Client: The target is a bacterial hemerythrin-like domain-containing protein: MISIKNSPSEILKINKQNEHILNRYDIPHKSKKSIEKTSYKKDINPDFIVDVLNSFENTENIDHKLFIKYRVPLIIDYLEKSHLYYRTKRLPEIEQNIYNLITKFEDKKPLLYLFHYFFKVYQSELCKHFKEEEEKVFPYALNLYNSVYFKSKADNNLLKTQKKTAIEFMKSHRKQENDLKVLHKAILKYSPPANNLSIYQIILSQLKSFQQDLNLHASIEENVLETKLISLESYLNLK

The starting minibinder is: SESYKEEEDKKIEEVQKEVIEKLEEYKKNGKKLSDEEAELVELLIKMFEKLAGGNKKLKKQLKRIKKLYKAVK

Predicted complex (target, then binder):
């Protein structure tokens, strides 16, 4: 179990894939200072980062109750930092490696080209989904939170309109996870020549790690954020 | 948001063009898609249907992709 007393270098020794969590918060990899000390300097909640890191190790059994204690703005900040990191780093790196695999087969492996086309379309669909969450869901969540905790004067008609939009969008969320599973299955059916095994294994590892990242992301949205919004709506008597 | 949507639609349009070119190559050469290739094209078609929304250009290219797919399936 990772604790707030562990350093980034110790955390990366446990699992190199933890770099993807540290990178969202710009936490230096070679720091020997504890996460607690590093988080204080960066205005990051060290308990939250550790809960994310430990949940990332086993995304099939996420204990979402660990995250209920964290306030909506912290949850939204995590989700937004994750969207940016996926869009600018994780997804482009996977796409580039798929392209690199293709270039090793100059004799035109049509199946690999179709994998690449599918991933580019998946990437576009996923990034469009992220933008819609940022425009439709997160502002509503923050407006609800601010109405309850800072007694800002939110217009109830505006909140009801935002609620309708957010609910409609959240219903569409689950299809994105199915598309990733389909891509992963299709790539596993491909068996490259032995001389390309290393880059193929890198791509499979990237897809598996990204799937784990998205599972945690979706669980926090569906089981933590949504639950908090229901509670805030109830407190405000928002129907 | 409109600027981002336009950028994403252009990316989809470019991928549709590449899929069209690939399928036209099969038709021109009298080739049929393998089972794995057909499976991926069907998945692409489903994703393009979802992403086209109200964009007439994306819908037009998708209709062409479906026609080509039937010819090379």
């Amino acid at each position: 179990m990772i604790s707030i007393k562990n350093s980034p270098s110790e955390i990366l020794k446990i699992n190199k894939q933890n770099e993807h969590i540290l990178n969202r918060y710009d936490i230096p990899h070679k720091s020997k200072k504890s996460i607690e000390k590093t988080s204080y300097k960066k205005d990051i909640n060290p308990d939250f980062i550790v809960d994310v890191l430990n949940s990332f190790e086993n995304t099939e059994n996420i204990d979402h109750k660990l995250f209920i204690k964290y306030r909506v703005p912290l949850i939204i900040d995590y989700l937004e930092k994750s969207h940016l990191y996926y869009r600018t780093k994780r997804l482009p790196e996977i796409e580039q490696n798929i392209y690199n695999l293709i270039t090793k087969f100059e004799d035109k492996k049509p199946l690999l080209y179709l994998f690449h086309y599918f991933f580019k379309v998946y990437q576009s669909e996923l990034c469009k989904h992220f933008k819609e969450e940022e425009e439709k869901v997160f502002p509503y969540a923050l407006n609800l939170y601010n109405s309850v905790y800072f007694k800002s004067k939110a217009d109830n008609n505006l909140l009801k309109t935002q609620k309708k939009t957010a609910i409609e969008f959240m219903k569409s969320h689950r299809k994105q996870e199915n598309d990733l599973k389909v891509l992963h299955k299709a790539i596993l059916k491909y068996s490259p020549p032995a001389n390309n095994l290393s880059i193929y294994q890198i791509i499979l590892s990237q897809l598996k790690s990204f799937q784990q990242d998205l599972n945690l992301h979706a669980s926090i949205e569906e089981n933590v954020l949504e639950t908090k919004l229901i509670s805030l709506e109830s407190y405000l008597n928002l129907k | 948001s409109e600027s981002y949507k336009e950028e994403e639609d252009k990316k989809i349009e470019e991928v549709q063009k590449e899929v069209i070119e690939k399928l036209e190559e099969y038709k021109k050469n009298g080739k049929k898609l393998s089972d794995e290739e057909a499976e991926l094209v069907e998945l692409l078609i489903k994703m393009f249907e979802k992403l086209a929304g109200g964009n007439k250009k994306l819908k037009k290219q998708l209709k062409r992709i479906k026609k080509l797919y039937k010819a090379v399936k």

Consultant: Every structure and binding effect we discuss is a computed prediction, not a measurement.

Client: On the binder's second helix, Val41 rests against the target's Leu114. What does Val41→Met do?

Consultant: It brings a predicted loss, so the starting design remains the parent. Methionine still meets Leu114 but finds no new partner, suggesting its extra length is unhelpful here.

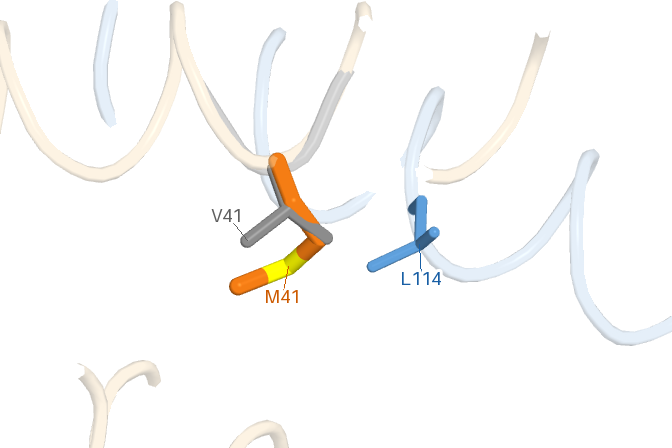
Val41→Met beside Leu114, with the old side chain gray, the new one orange and target residues blue. Here and below, any dashes link polar atoms that lie close in one sampled model; the description keeps to bonds found in a majority of the models.

Client: And Val41→Phe, at that same contact?

Consultant: The predicted loss is large. The ring touches Leu114, and binder Glu39 gains a hydrogen bond to target Tyr190. With both bigger residues faring poorly, this spot probably suits a compact side chain.

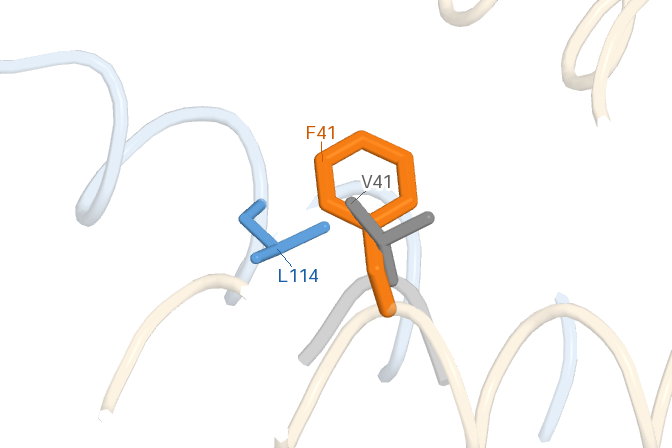
Val41→Phe beside the target's Leu114.

Client: Lys22, on the first helix, lies against the target's Tyr113. What about Lys22→Leu?

Consultant: That is a predicted gain, and this variant becomes the parent. Leucine trades Tyr113 for the target's Pro110 and Leu114, a nonpolar patch that likely suits it better than a charged residue.

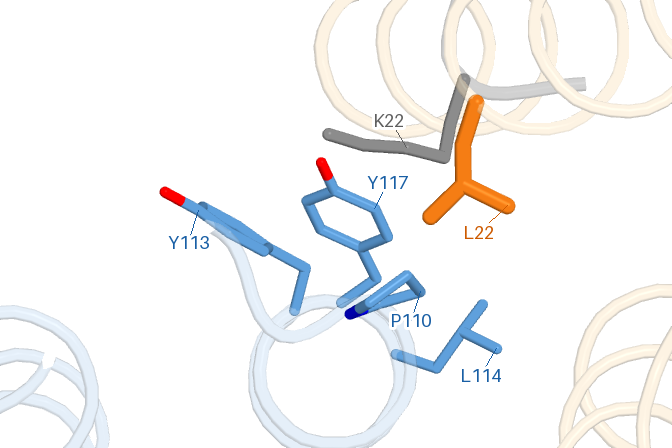
Lys22→Leu with target residues Pro110, Tyr113, Leu114 and Tyr117.

Client: Take Tyr4→Arg, Glu8→Ser and Lys50→Arg together. In the parent, Tyr4 touches target Lys131, Glu8 hydrogen-bonds to target Ser124, and Lys50 forms a salt bridge with target Glu125.

Consultant: Predicted binding is about level, so the parent stays. Arg50 pairs with both Glu125 and the target's Asp179, but sits near its positive Lys175. Arg4 keeps Lys131 while approaching target Arg87, and Ser8 only grazes Ser124. Attractions and repulsions may offset each other.

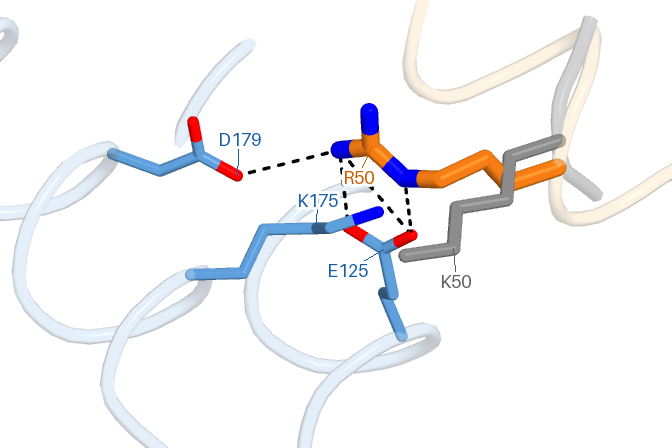
Lys50→Arg with target residues Glu125, Lys175 and Asp179.

Client: What of Leu22→Phe, Tyr26→Gln and Leu40→Thr? On the target, Leu22 covers Pro110 and Leu114, Tyr26 meets Pro110, and Leu40 lies against Leu114, Phe115 and Phe118.

Consultant: Together they give a predicted loss. The binder sits differently, with Phe22 and Gln26 lacking stable contacts and Thr40 just brushing target Lys189. Lost nonpolar packing is a plausible cause, though no single swap can be blamed.

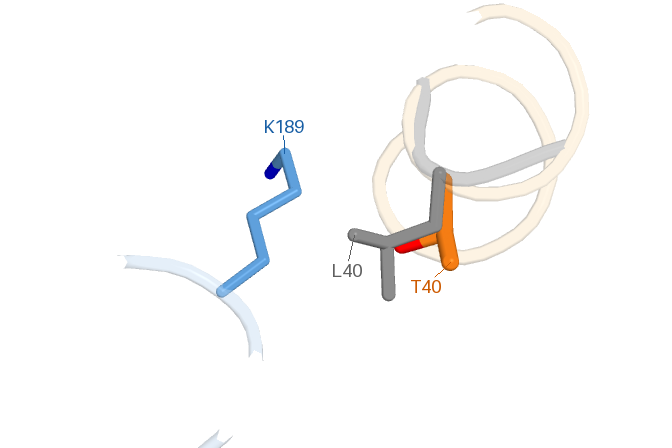
Leu40→Thr near target Lys189, with the old binder overlaid on the new pose.

Client: Leu44, on the second helix, nestles against the target's Tyr117, Phe118 and Val121. How does Leu44→Trp fare?

Consultant: A large loss is predicted. The binder shifts, and tryptophan lands on the target's Leu111 and Leu114 instead. Its double ring is probably too bulky for leucine's place.

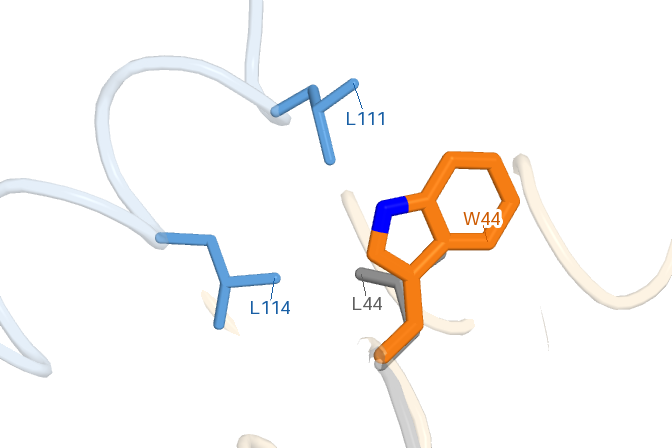
Leu44→Trp with target Leu111 and Leu114, the old binder overlaid on the new pose.

Client: Consider Glu8→Ala, Glu18→His and Met47→Ile. Glu8 and Glu18 hydrogen-bond to the target's Ser124 and Tyr117 respectively, while Met47 spans its Phe118, Val121, Tyr122 and Glu125.

Consultant: This variant shows a large predicted loss. Both hydrogen bonds disappear, and Ile47 touches only Phe118 and target Leu183. Binder Leu40 also leaves Phe118, and binder Leu44 leaves Val121. The central packing seems disturbed, but the swaps' separate roles are unknown.

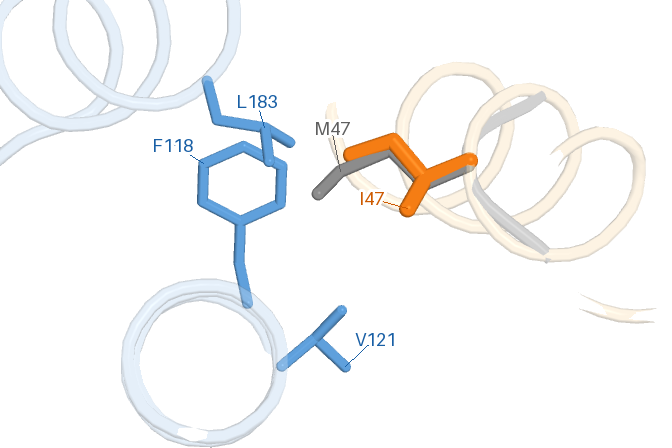
Met47→Ile with target Phe118, Val121 and Leu183, the old binder overlaid on the new pose.

Client: What about Glu18→Ile alone, where glutamate both leans on and hydrogen-bonds to target Tyr117?

Consultant: It produces a large predicted loss. Isoleucine touches the ring but cannot form that bond. Nearby, binder Val15 loses target Lys120 and binder Val19 loses Tyr117, so this stretch of helix may sit less snugly.

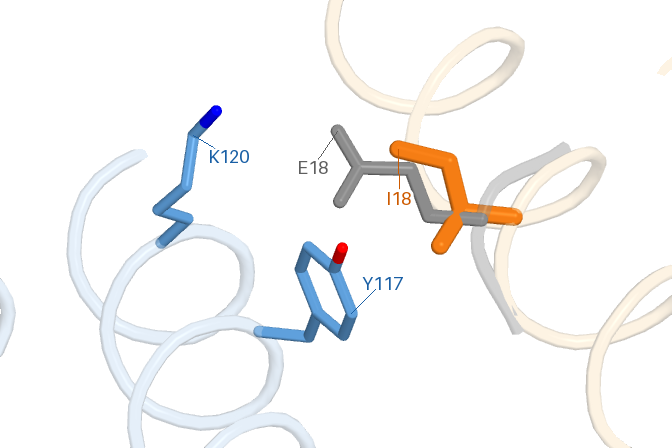
Glu18→Ile with the target's Tyr117 and Lys120.

Client: And Glu18→Asp, from that same position on Tyr117?

Consultant: The prediction hardly moves, and the parent is kept. Aspartate also touches Tyr117 without the hydrogen bond, so that bond appears dispensable. What may matter is an acidic side chain near the target's positive Lys120.

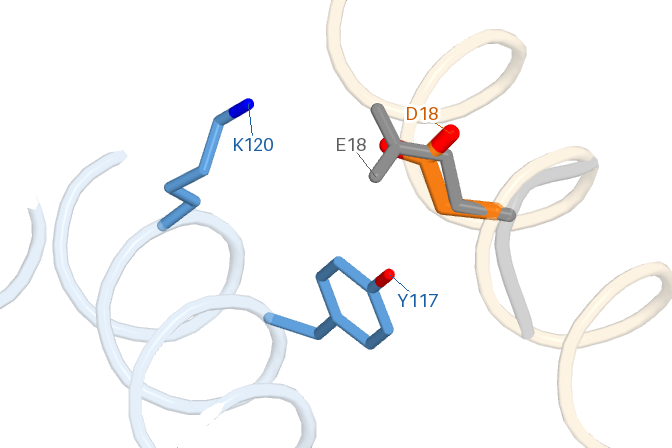
Glu18→Asp with the target's Tyr117 and Lys120.

Client: Glu36, on the second helix, touches the target's Leu111. What comes of Glu36→Asn?

Consultant: Neither a gain nor a loss is predicted. Asparagine keeps Leu111 and reaches target Ala186, hydrogen-bonding to its backbone. That bond may merely replace one with water.

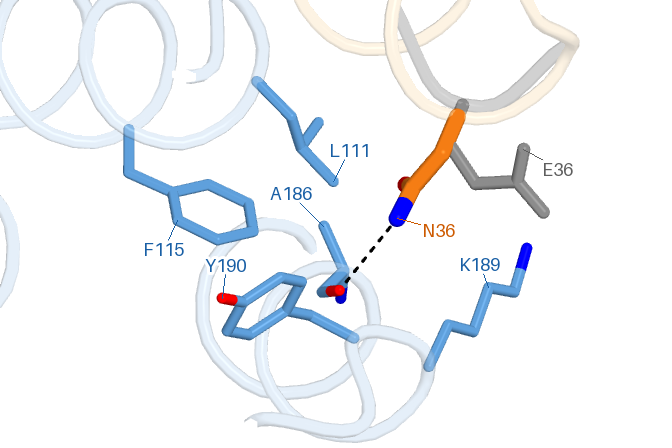
Glu36→Asn with target residues Leu111, Phe115, Ala186, Lys189 and Tyr190.

Client: Suppose that residue on Leu111 reverses its charge, with Glu36→Lys?

Consultant: Predicted binding holds steady, so neither swap at 36 is kept. Lysine retains Leu111 and joins binder Glu39 and Leu40 in reaching target Tyr190, while binder Leu43 loses target Val182. Charge seems unimportant here.

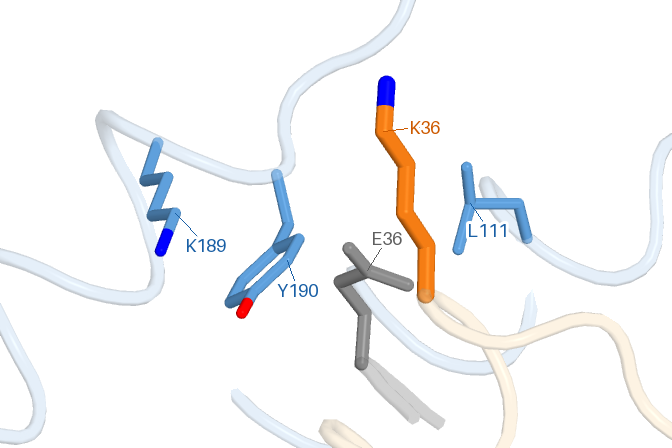
Glu36→Lys with target residues Leu111, Lys189 and Tyr190.

Client: How about Tyr26→Leu, Leu40→Asn and Lys50→Tyr? Tyr26 meets the target's Pro110, Leu40 its Leu114, Phe115 and Phe118, and Lys50 pairs with its Glu125.

Consultant: The combination incurs a large predicted loss. In an altered pose, Leu26 has no lasting contact, Asn40 moves to target Lys189, and Tyr50 lies on the target's Phe118, Val121, Tyr122 and Asp179. Polar asparagine may suit leucine's greasy patch poorly, though the other swaps could contribute.

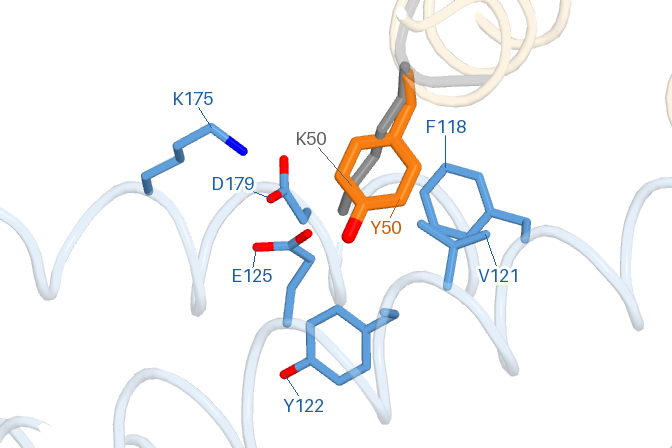
Lys50→Tyr with target Phe118, Val121, Tyr122, Glu125, Lys175 and Asp179, the old binder overlaid on the new pose.

Client: Now Glu37→Asn, Leu40→Ile and Leu51→Glu. Glu37 rests on the target's Leu111 and Leu114, Leu40 on that same greasy patch, and Leu51 on its Glu125.

Consultant: The predicted loss is large, and the binder cannot be placed reliably, so its contacts offer no explanation. Putting Glu51 beside Glu125 could cause repulsion, but that is conjecture.

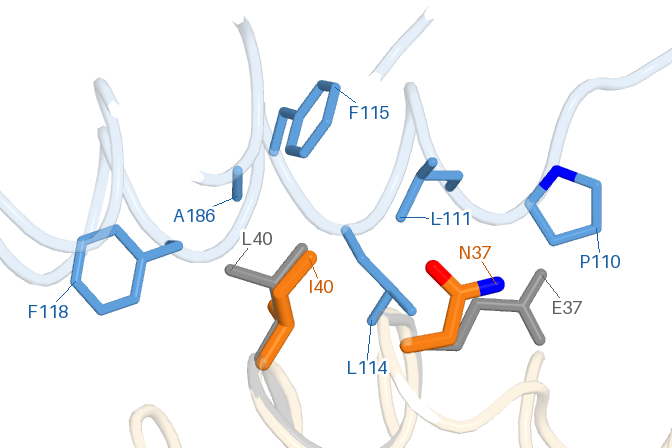
Leu40→Ile and Glu37→Asn with target Pro110, Leu111, Leu114, Phe115, Phe118 and Ala186, the variant overlaid on the earlier pose.

Client: Glu39 only skims the target's Val182. What does Glu39→Asp do?

Consultant: It leaves predicted binding essentially unchanged, and the parent stands. The shorter aspartate makes no consistent contact, and there was probably little to lose.

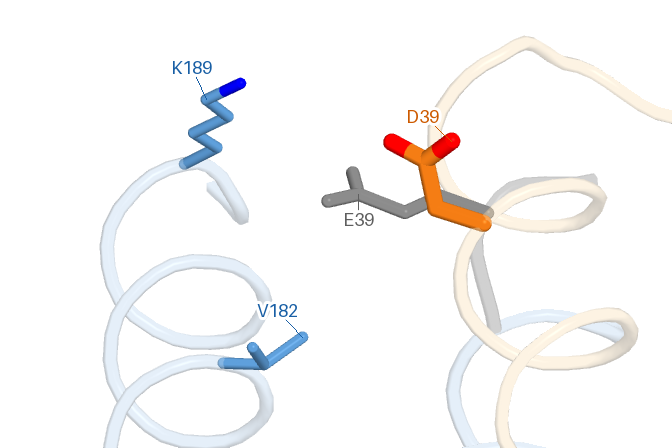
Glu39→Asp with the target's Val182 and Lys189.

Client: What about Leu40→Met, where leucine meets the target's Leu114, Phe115 and Phe118?

Consultant: A predicted gain makes this the new parent. Methionine keeps the same partners, and its flexible, nonpolar chain may fit them better. Elsewhere, binder Glu39 gains a salt bridge to target Lys189, and binder Tyr4 and Glu8 settle against target Cys127 and Ser124 respectively. Binder Glu18 gives up its hydrogen bond to target Tyr117.

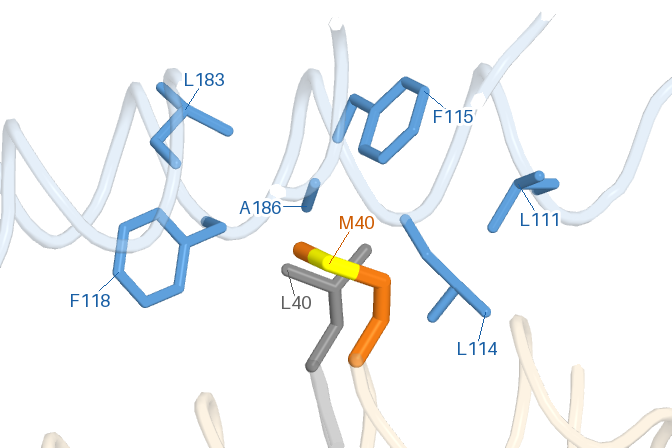
Leu40→Met with target residues Leu111, Leu114, Phe115, Phe118, Leu183 and Ala186.

Client: Val15, on the first helix, touches the target's Tyr117, Lys120 and Val121. And Val15→Ile?

Consultant: The predicted effect is neutral, so the parent keeps valine. Isoleucine meets the same residues, suggesting room for its extra carbon but no reward.

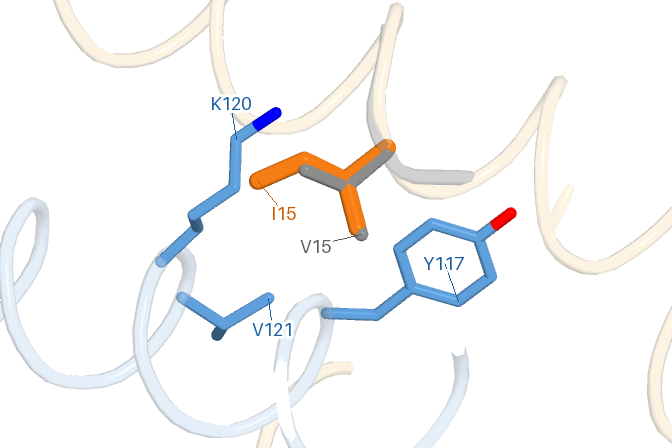
Val15→Ile with target residues Tyr117, Lys120 and Val121.

Client: What if Val15→Ile comes with Glu8→His and Ile65→Thr? Val15 has those same neighbors, Glu8 hydrogen-bonds to target Ser124, and Ile65, on the third helix, has no regular target contact.

Consultant: There is a predicted gain, and all three swaps are kept. His8 hydrogen-bonds to Ser124's side chain and backbone, and lies against target Glu125 and Lys128. Ile15 keeps its partners, and Thr65 stays off the interface. Binder Tyr4 exchanges target Cys127 for Glu132 and Glu135, while binder Lys50 loses its bridge to Glu125 and touches target Lys175. Since Val15→Ile alone is neutral, histidine's broader contact is a plausible cause, but it is never separated from the other swaps.

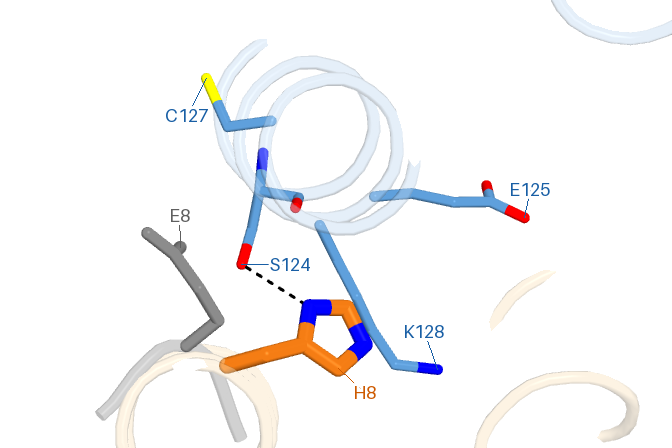
Glu8→His with target residues Ser124, Glu125, Cys127 and Lys128.

Client: Which design is best overall?

Consultant: That variant, carrying Glu8→His, Val15→Ile, Lys22→Leu, Leu40→Met and Ile65→Thr. It has a confidently modelled interface and a large predicted gain over the start.

Its sequence is: SESYKEEHDKKIEEIQKEVIELLEEYKKNGKKLSDEEAEMVELLIKMFEKLAGGNKKLKKQLKRTKKLYKAVK

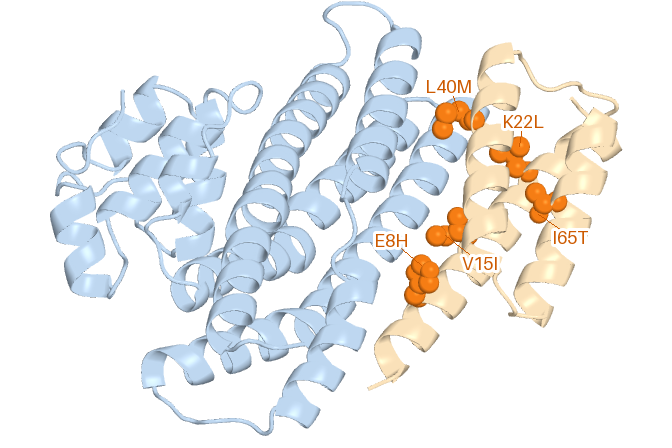
The final complex, with the target pale blue, the binder pale orange and side chains that differ from the start as orange spheres.

Client: So what does this target want from a binder?

Consultant: The predictions favor nonpolar side chains, well matched in size, along the target surface from Pro110 to Tyr122. On the binder's second helix, that means methionine at 40, compact valine at 41 and leucine at 44, with Met47 alongside. On the first, they favor leucine at 22, valine or isoleucine at 15, and an acidic residue at 18. Histidine at 8, facing target Ser124, is promising but unproven alone, while binder positions 36 and 39 tolerate the polar swaps tried.

They argue against extra bulk at 41 or 44 and isoleucine at 18. Small polar residues at 40 also look risky, although they appear only in combinations. An added hydrogen bond or salt bridge does not by itself assure a predicted gain.